# A minibinder and its interface with an Acidilobales SCP2 domain

The target was an SCP2 domain-containing protein from Acidilobales.

Target sequence: MSAVEFPSKEWAEIFCKKINENSNYKNAARGWEWPLVFKVTQLPDDLLRKYPSGNIGIKANLSEGQCYGVEFYEDASKATADFILSASFESWMKILRGELNPVTAILQGKLKLEKGSMTTLMRFTTAAVELVKSAQEASK

Starting binder sequence: DPYSPIYDRALKVVEQLKTEEEKDIAYKYAFKFGEELKERSRKQGGKPLTKEEQQKLFKKYKKKAEKELKELRKNQ

This is the structural model for those sequences.
């Protein structure tokens, strides 16, 4: 089955829909109030031609276990949020394919909290795991 | 990554917990464990800790997690 390309605006919109369909995320993310930017770096050549900045940002407007919308930034430096999670394209693809657990990725430094409170993120780690499951659903 | 096996073991333990609140406590200590592994490696010139040293540190953080989980369960 042909999947929507990651990263893309279309993928981000499907991701937001999958978040809202994920009751486990809704339950785990109670108290989460902050938009989150997913930053994609080290783009492969075909994406670098489409996005010459070399960094793509997907902002998810998250609050209390729901996604209220997404914003796609062809240049991640233009995205603002209280929390930014950054990884290379290759690392994101491993996460989306289920080959790399997102918590393991953080521990190894392959997924970085570039901005935001790690103490806060640690209280919502189960929510982050469920968020990745929604991203995996969006990539099917 | 020289620490992948012990990370995988730590996360397997977390996955066995029953509630989101319990899992988030255990995840917190998994992150603290990972930070101390990296700091100790840095202090010895980037050389990874031996498997025995990793296990000793793992037990330290597992004990801390178990203490906080015990407190959580007392209040439920």
């Amino acid at each position: 089955m042909s999947a929507v390309e990651f990263p893309s605006k279309e993928w981000a919109e499907i991701f937001c829909k999958k978040i809202n369909e994920n009751s486990n995320y809704k339950n785990a993310a109670r108290g989460w109030e902050w938009p989150l930017v997913f930053k994609v770096t080290q783009l492969p050549d075909d994406l670098l031609r489409k996005y010459p900045s070399g960094n793509i940002g997907i902002k998810a407007n998250l609050s209390e276990g729901q996604c209220y919308g997404v914003e796609f930034y062809e240049d991640a430096s233009k995205a603002t949020a209280d929390f930014i999670l950054s990884a290379s394209f290759e690392s994101w693809m491993k996460i989306l394919r289920g080959e790399l657990n997102p918590v393991t990725a953080i521990l190894q430094g392959k997924l970085k909290l570039e901005k935001g409170s790690m103490t806060t993120l640690m209280r919502f780690t189960t929510a982050a795991v469920e968020l990745v499951k929604s991203a995996q659903e969006a990539s099917k | 990554d020289p620490y992948s096996p012990i990370y995988d073991r730590a996360l397997k333990v977390v996955e066995q917990l029953k509630t989101e609140e319990e899992k988030d406590i255990a995840y917190k200590y998994a992150f603290k464990f990972g930070e101390e592994l990296k700091e100790r490696s840095r202090k010895q010139g980037g050389k990874p800790l031996t498997k025995e040293e990793q296990q000793k540190l793992f037990k330290k953080y597992k004990k801390k997690a178990e203490k906080e989980l015990k407190e959580l369960r007392k209040n439920q």

All structures and binding effects described here were predicted by computation, and none was measured.

## Binder helix 2 and the N-terminus

The first candidate carried E20P/D24A. Judged against the baseline, meaning the best design so far and at this point the starting sequence, the pair conferred diminished predicted binding. Both positions lay in binder helix 2. E20 had rested against target N27, A28 and T126, while D24 had touched target R123 and formed hydrogen bonds to the backbone of T125 and T126 and to the T126 side chain.

The mutant could not be placed reliably on the target, so its contacts were unknown. An alanine side chain cannot form hydrogen bonds, which offered one plausible cause, but with two simultaneous mutations the loss could not be assigned to either.

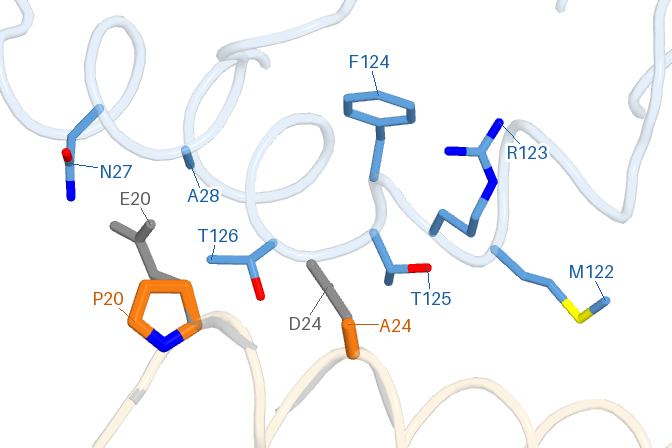
E20P/D24A laid onto the earlier design's pose, with old side chains in gray, new ones in orange and target residues, including N27, A28, T125 and T126, in blue. Only one of the repeated predictions is pictured each time, with dashes for its possible hydrogen bonds; the text follows the consensus of the predictions, so the two can differ.

Carrying D24S alone, the modelled complex appeared less stable than the baseline. No trustworthy arrangement of the two chains emerged. Serine can form hydrogen bonds, but it is shorter than aspartate and uncharged. Its hydroxyl probably could not replace a carboxylate that had engaged both the target backbone and the side chain of target T126.

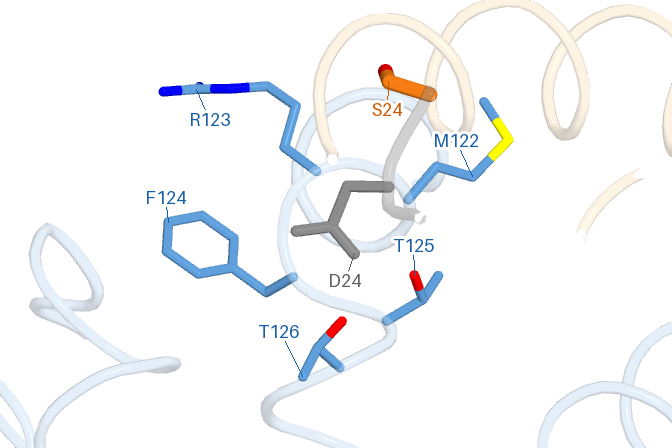
D24S beside target M122, R123, F124, T125 and T126.

Next came Y27D, about a turn further along helix 2. It was predicted to hurt binding severely. Binder Y27 had lain against target V103 and T125, and the mutant had no well-defined position on the target. Aspartate removed a broad aromatic surface and introduced a charge where the ring had met a valine. Burying a charge without a partner is costly, so either effect could have contributed.

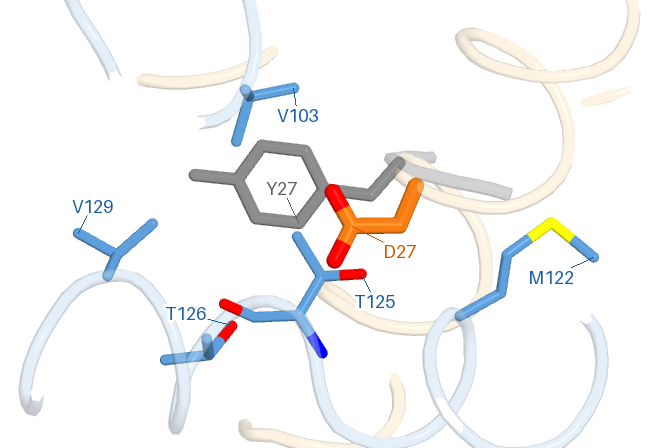
Y27D laid onto the earlier design's pose, near target V103, M122, T125, T126 and V129.

Against the baseline, D1Q likely lost on predicted binding, and by a wide margin. D1 sat in the binder's N-terminal loop and touched target Q108, and with glutamine there the binding mode became uncertain. The mutation removed a negative charge and lengthened the side chain, but the modest original contact did not explain so large an effect.

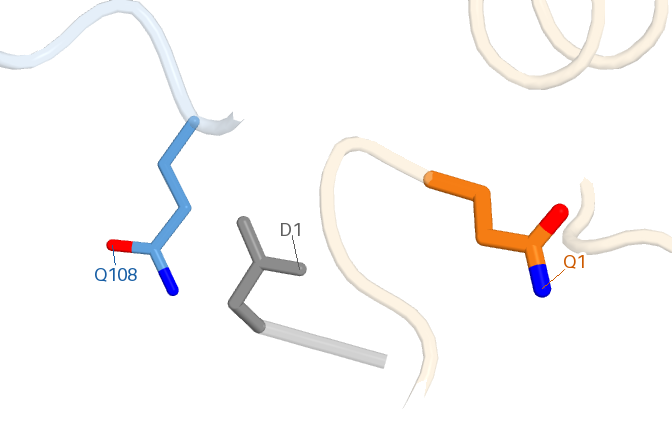
D1Q laid onto the earlier design's pose, next to target Q108.

Judged against the baseline, Y27Q/F31V conferred greatly diminished binding in the prediction. Binder F31 had occupied a mostly hydrophobic patch formed by target V103, I106, L107, M122 and T125, sharing V103 and T125 with binder Y27. The candidate yielded no dependable complex. Removing both rings presumably stripped much of the nonpolar surface from this face of helix 2, although the share due to each mutation was unresolved.

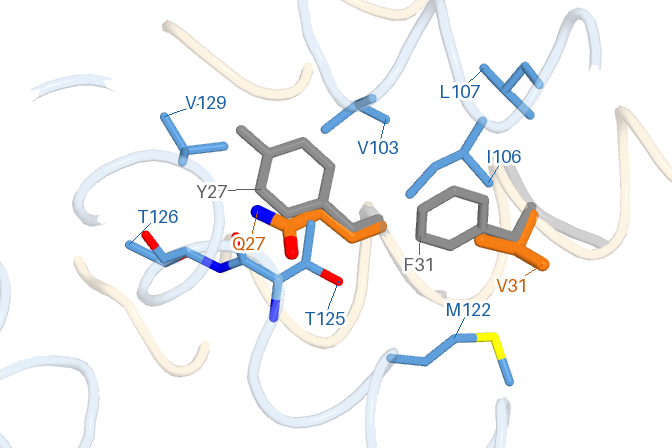
Y27Q/F31V laid onto the earlier design's pose, with target residues including V103, I106, L107, M122 and T125.

With D24H/K28V, the computed complex appeared less stable than the baseline. Binder K28 had leaned on target M122, and D24 had supplied the hydrogen bonds to target T125 and T126. The new contacts could not be read with confidence. Histidine is bulkier than aspartate and lacks its negative charge, while valine has less reach than lisine's long chain, so either could have disturbed the fit. The starting sequence remained the baseline.

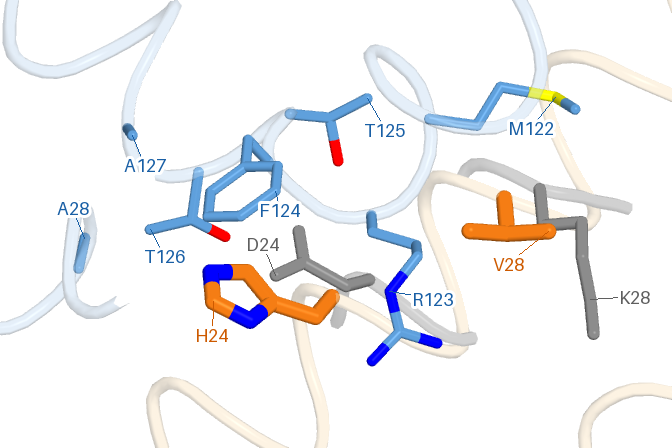
D24H/K28V with target A28 and the stretch from M122 to A127.

## Binder position 20 and helix 3

The next candidate combined E20L in helix 2 with L72W in helix 3. The pair was predicted to help binding greatly. L20 met the same target residues as the glutamate had, N27, A28 and T126, and binder K23 and D24 gained close contact with T126. Position 72 made no persistent contact with the target as either leucine or tryptophan.

An uncharged side chain may have suited the methyl groups of target A28 and T126 better than glutamate did. However, W72 could have acted through the binder's own fold, and neither mutation was tested alone. E20L/L72W was carried forward as the new baseline.

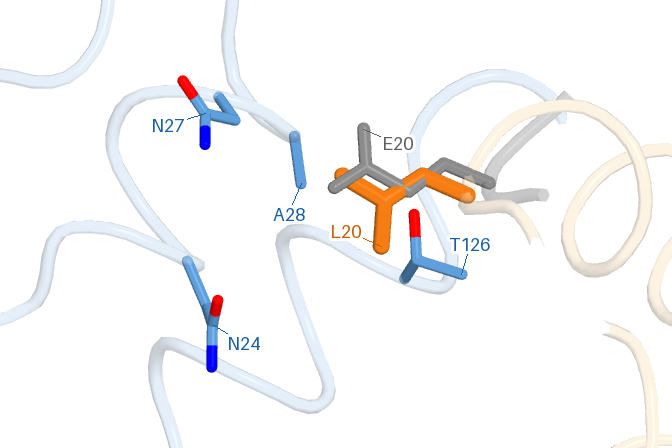
E20L near target N24, N27, A28 and T126.

## The surface around target L107 and Q108

Against this new baseline, F31V likely lost heavily on computed binding. The phenylalanine had reached target V103, I106, L107, M118, M122 and T125, whereas valine reached only M122. Binder K23 also lost its contact with target T126. Valine is hydrophobic, but it was apparently too short to span the patch: matching the polarity of a surface does little if the side chain cannot reach it.

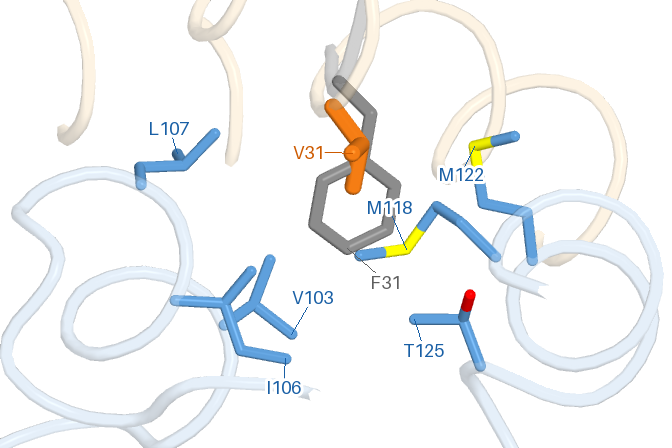
F31V facing target V103, I106, L107, M118, M122 and T125.

Compared with the baseline, D24A/F31D conferred much weaker predicted binding. The pair removed the carboxylate that had bonded to target T125 and T126 and put a new one in place of the ring on the hydrophobic patch. No reliable docking resulted. Both a polar and a nonpolar attachment were probably damaged, though this candidate could not separate the two.

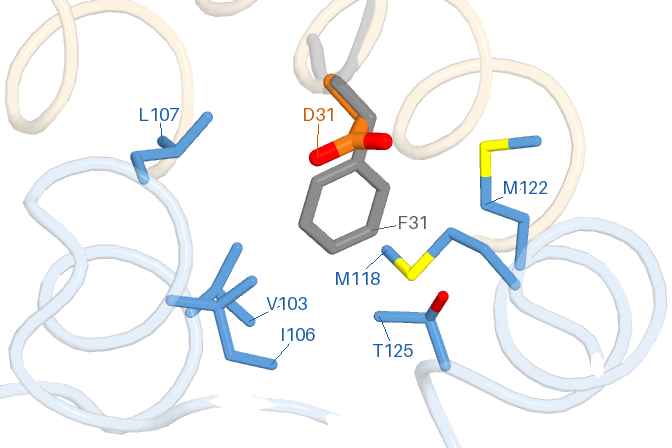
F31D from the D24A/F31D candidate, laid onto the earlier design's pose near target V103, I106, L107, M118, M122 and T125.

Carrying D1E/K28N, the modelled complex appeared far less stable than the baseline. Binder D1 had touched target Q108, K28 had only grazed target M122, and the mutant's placement was uncertain. Such light contacts did not account for the size of the loss. Glutamate preserved the charge at position 1, but the accompanying K28N prevented any conclusion about whether that was enough.

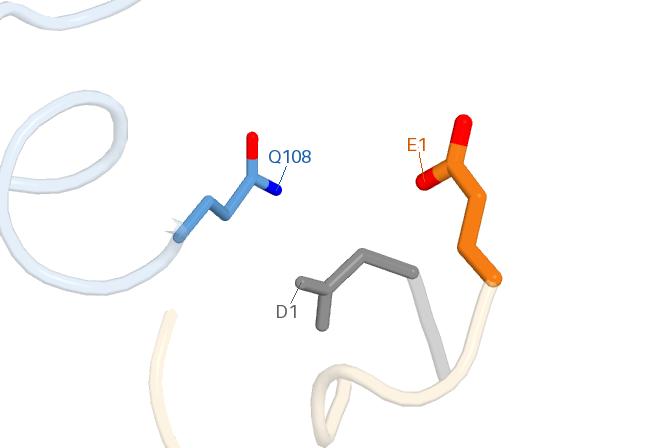
D1E from the D1E/K28N candidate, laid onto the earlier design's pose beside target Q108.

Then came F31D on its own. It hurt predicted binding badly. The ring's contacts across the hydrophobic patch gave way to a complex too uncertain to interpret. Aspartate is both short and charged, a poor match for the target's valine, isoleucine, leucine and methionine side chains. This mutation was therefore sufficient for a large computed loss even with binder D24 intact.

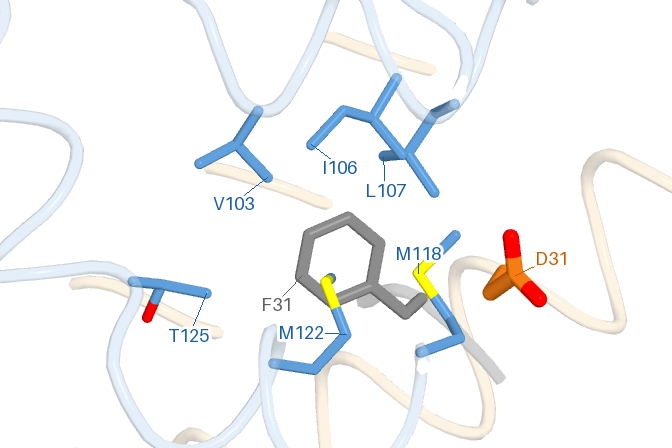
F31D with target V103, I106, L107, M118, M122 and T125.

Set against the baseline, K38W likely lost a great deal of predicted binding. K38, further along binder helix 2, had formed a hydrogen bond to the backbone of target L107, and the mutant settled into no convincing position. Lysine carries its amine on a flexible chain well suited to reaching a backbone carbonyl. The rigid indole may have been unable to reproduce that geometry, or may simply have been too bulky.

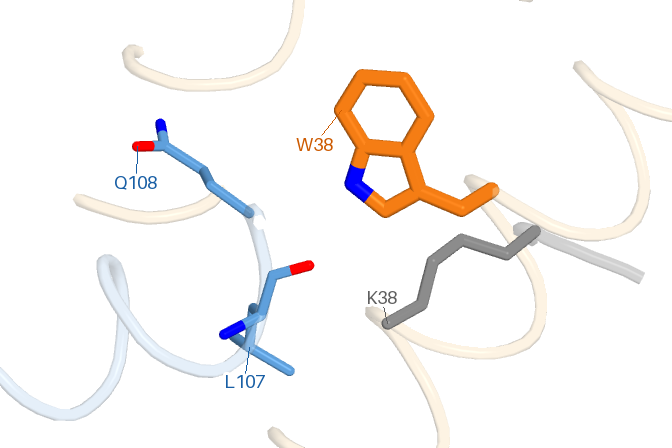
K38W beside target L107 and Q108.

Judged against the baseline, A30V conferred improved predicted binding. This helix 2 residue only brushed target L107 as either alanine or valine, and binder L11 lost its contact with target T104, so the contacts did not explain the gain. The larger side chain may have adjusted the packing within the binder. A30V joined E20L/L72W in the baseline.

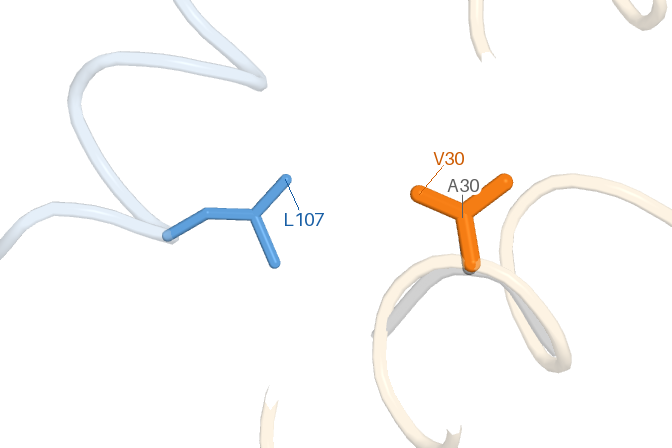
A30V next to target L107.

## The target-facing sides of helices 1 and 2

With L11Q in binder helix 1, the predicted complex appeared far less stable than the baseline. Leucine had rested on target N101 and V103. Glutamine kept those contacts and added hydrogen bonds to target N101 and T104. A polar group must give up its bonds to water on entering an interface, so new hydrogen bonds need not bring a net gain. Here they probably failed to make up for the loss of leucine's nonpolar surface against V103.

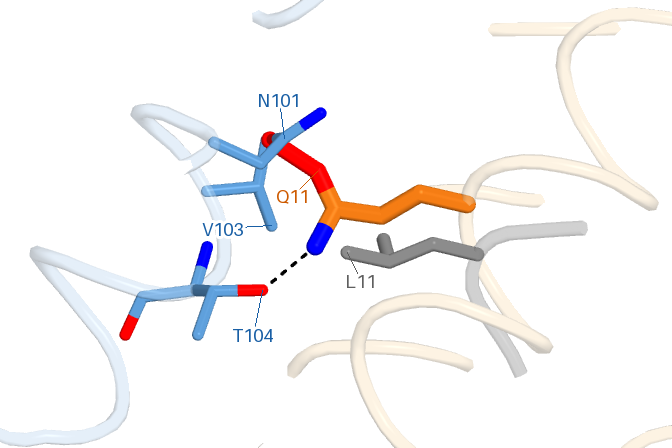
L11Q near target N101, V103 and T104.

The following candidate introduced L20P. It was predicted to help binding. Proline retained the contacts with target N27, A28 and T126, while binder D24 lost its close packing against T126 but kept its hydrogen bonds. These contacts offered no clear reason for the gain. Proline disrupts the middle of a helix but often suits its first turn, and it may have stiffened this early part of helix 2.

P20 was carried forward with V30 and W72. In hindsight, D24A became the likelier cause of the first candidate's loss, although the surrounding sequences differed.

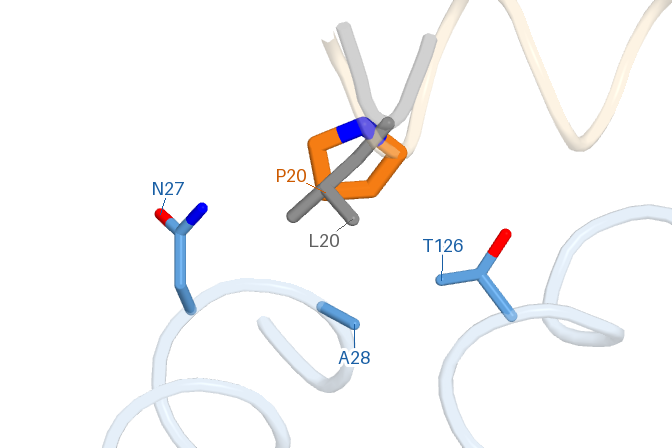
L20P beside target N27, A28 and T126.

Against the updated baseline, D24A alone likely lost by a wide margin on predicted binding. Aspartate had contacted target R123 and F124 and bonded to the backbone of T125 and T126 and the hydroxyl of T126. In the mutant, binder A24 and P20 formed hydrogen bonds to T126 through their own backbones. These were apparently a poor substitute for the carboxylate, consistent with the losses in every other candidate that replaced D24.

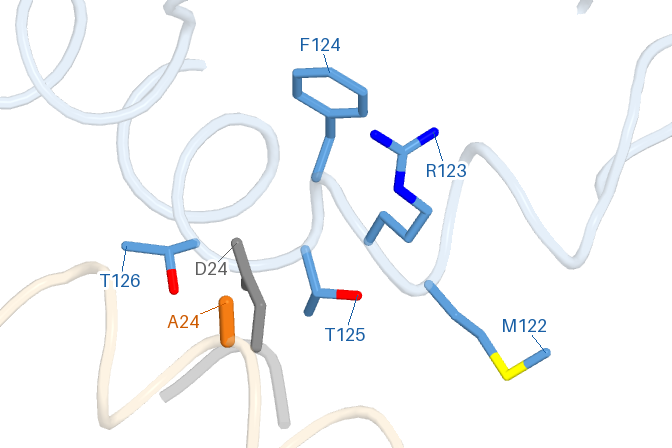
D24A with target M122, R123, F124, T125 and T126.

Judged against the baseline, F31L conferred essentially no change in predicted binding. Leucine kept contact with target I106, L107 and M122 but not with V103, M118 or T125, and binder L11 lost touch with target N101. Taken with the valine and aspartate results, this suggested that position 31 needed a hydrophobic side chain long enough to reach I106 and L107, though not necessarily an aromatic one. The baseline kept F31.

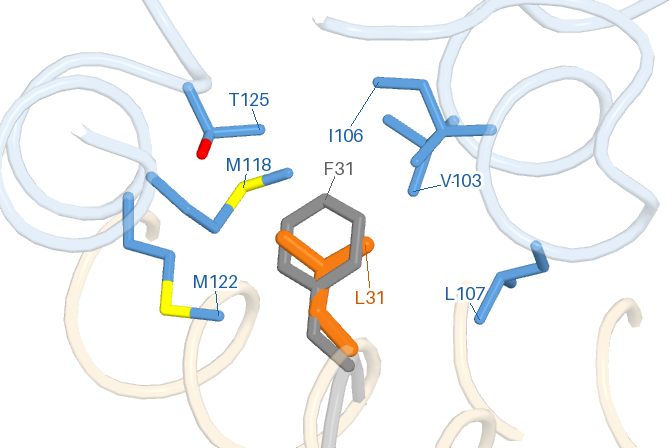
F31L facing target V103, I106, L107, M118, M122 and T125.

## The whole interface

The best design of the series differed from the start by E20P/A30V/L72W. It ranked far above the start in predicted binding, and its interface was modelled with confidence.

Final binder sequence: DPYSPIYDRALKVVEQLKTPEEKDIAYKYVFKFGEELKERSRKQGGKPLTKEEQQKLFKKYKKKAEKELKEWRKNQ

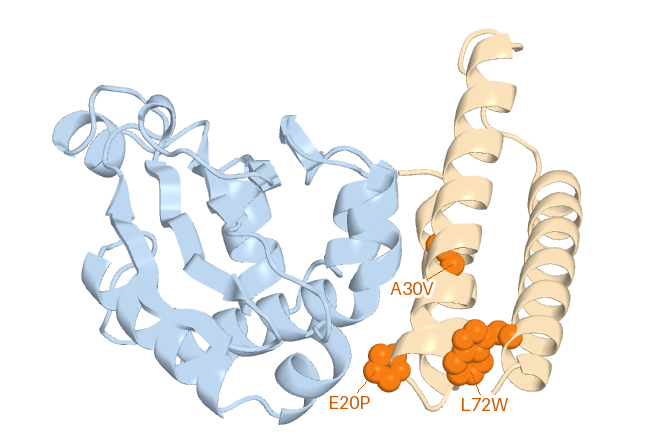
The whole final complex, with the target in pale blue, the binder in pale orange and the side chains of E20P/A30V/L72W as orange spheres.

The predictions favored a binder whose helix 2 offered both a polar anchor and a hydrophobic face. The anchor was aspartate at position 24, hydrogen bonded to target T125 and T126. The face comprised tyrosine at 27, against target V103, T125 and T126, and phenylalanine or leucine at 31, against target I106, L107 and M122. Around these, the predictions preferred lysine at 38 for the backbone of target L107, nonpolar leucine at 11 beside target V103 and, for unclear reasons, aspartate at 1.

Proline at binder position 20 and valine at 30 were also favored, while the contribution of W72 was never isolated. The final model further showed a salt bridge from binder E21 to target R30, a hydrogen bond from binder S4 to target Q108 and binder Y7 against target L107, none of them tested by mutation.

The changes to avoid, according to the predictions, were removing the carboxylate at 24, placing a short charged side chain at 27 or 31, shrinking 31 to valine, putting a bulky ring at 38, and trading the nonpolar contact at 11 for hydrogen bonds.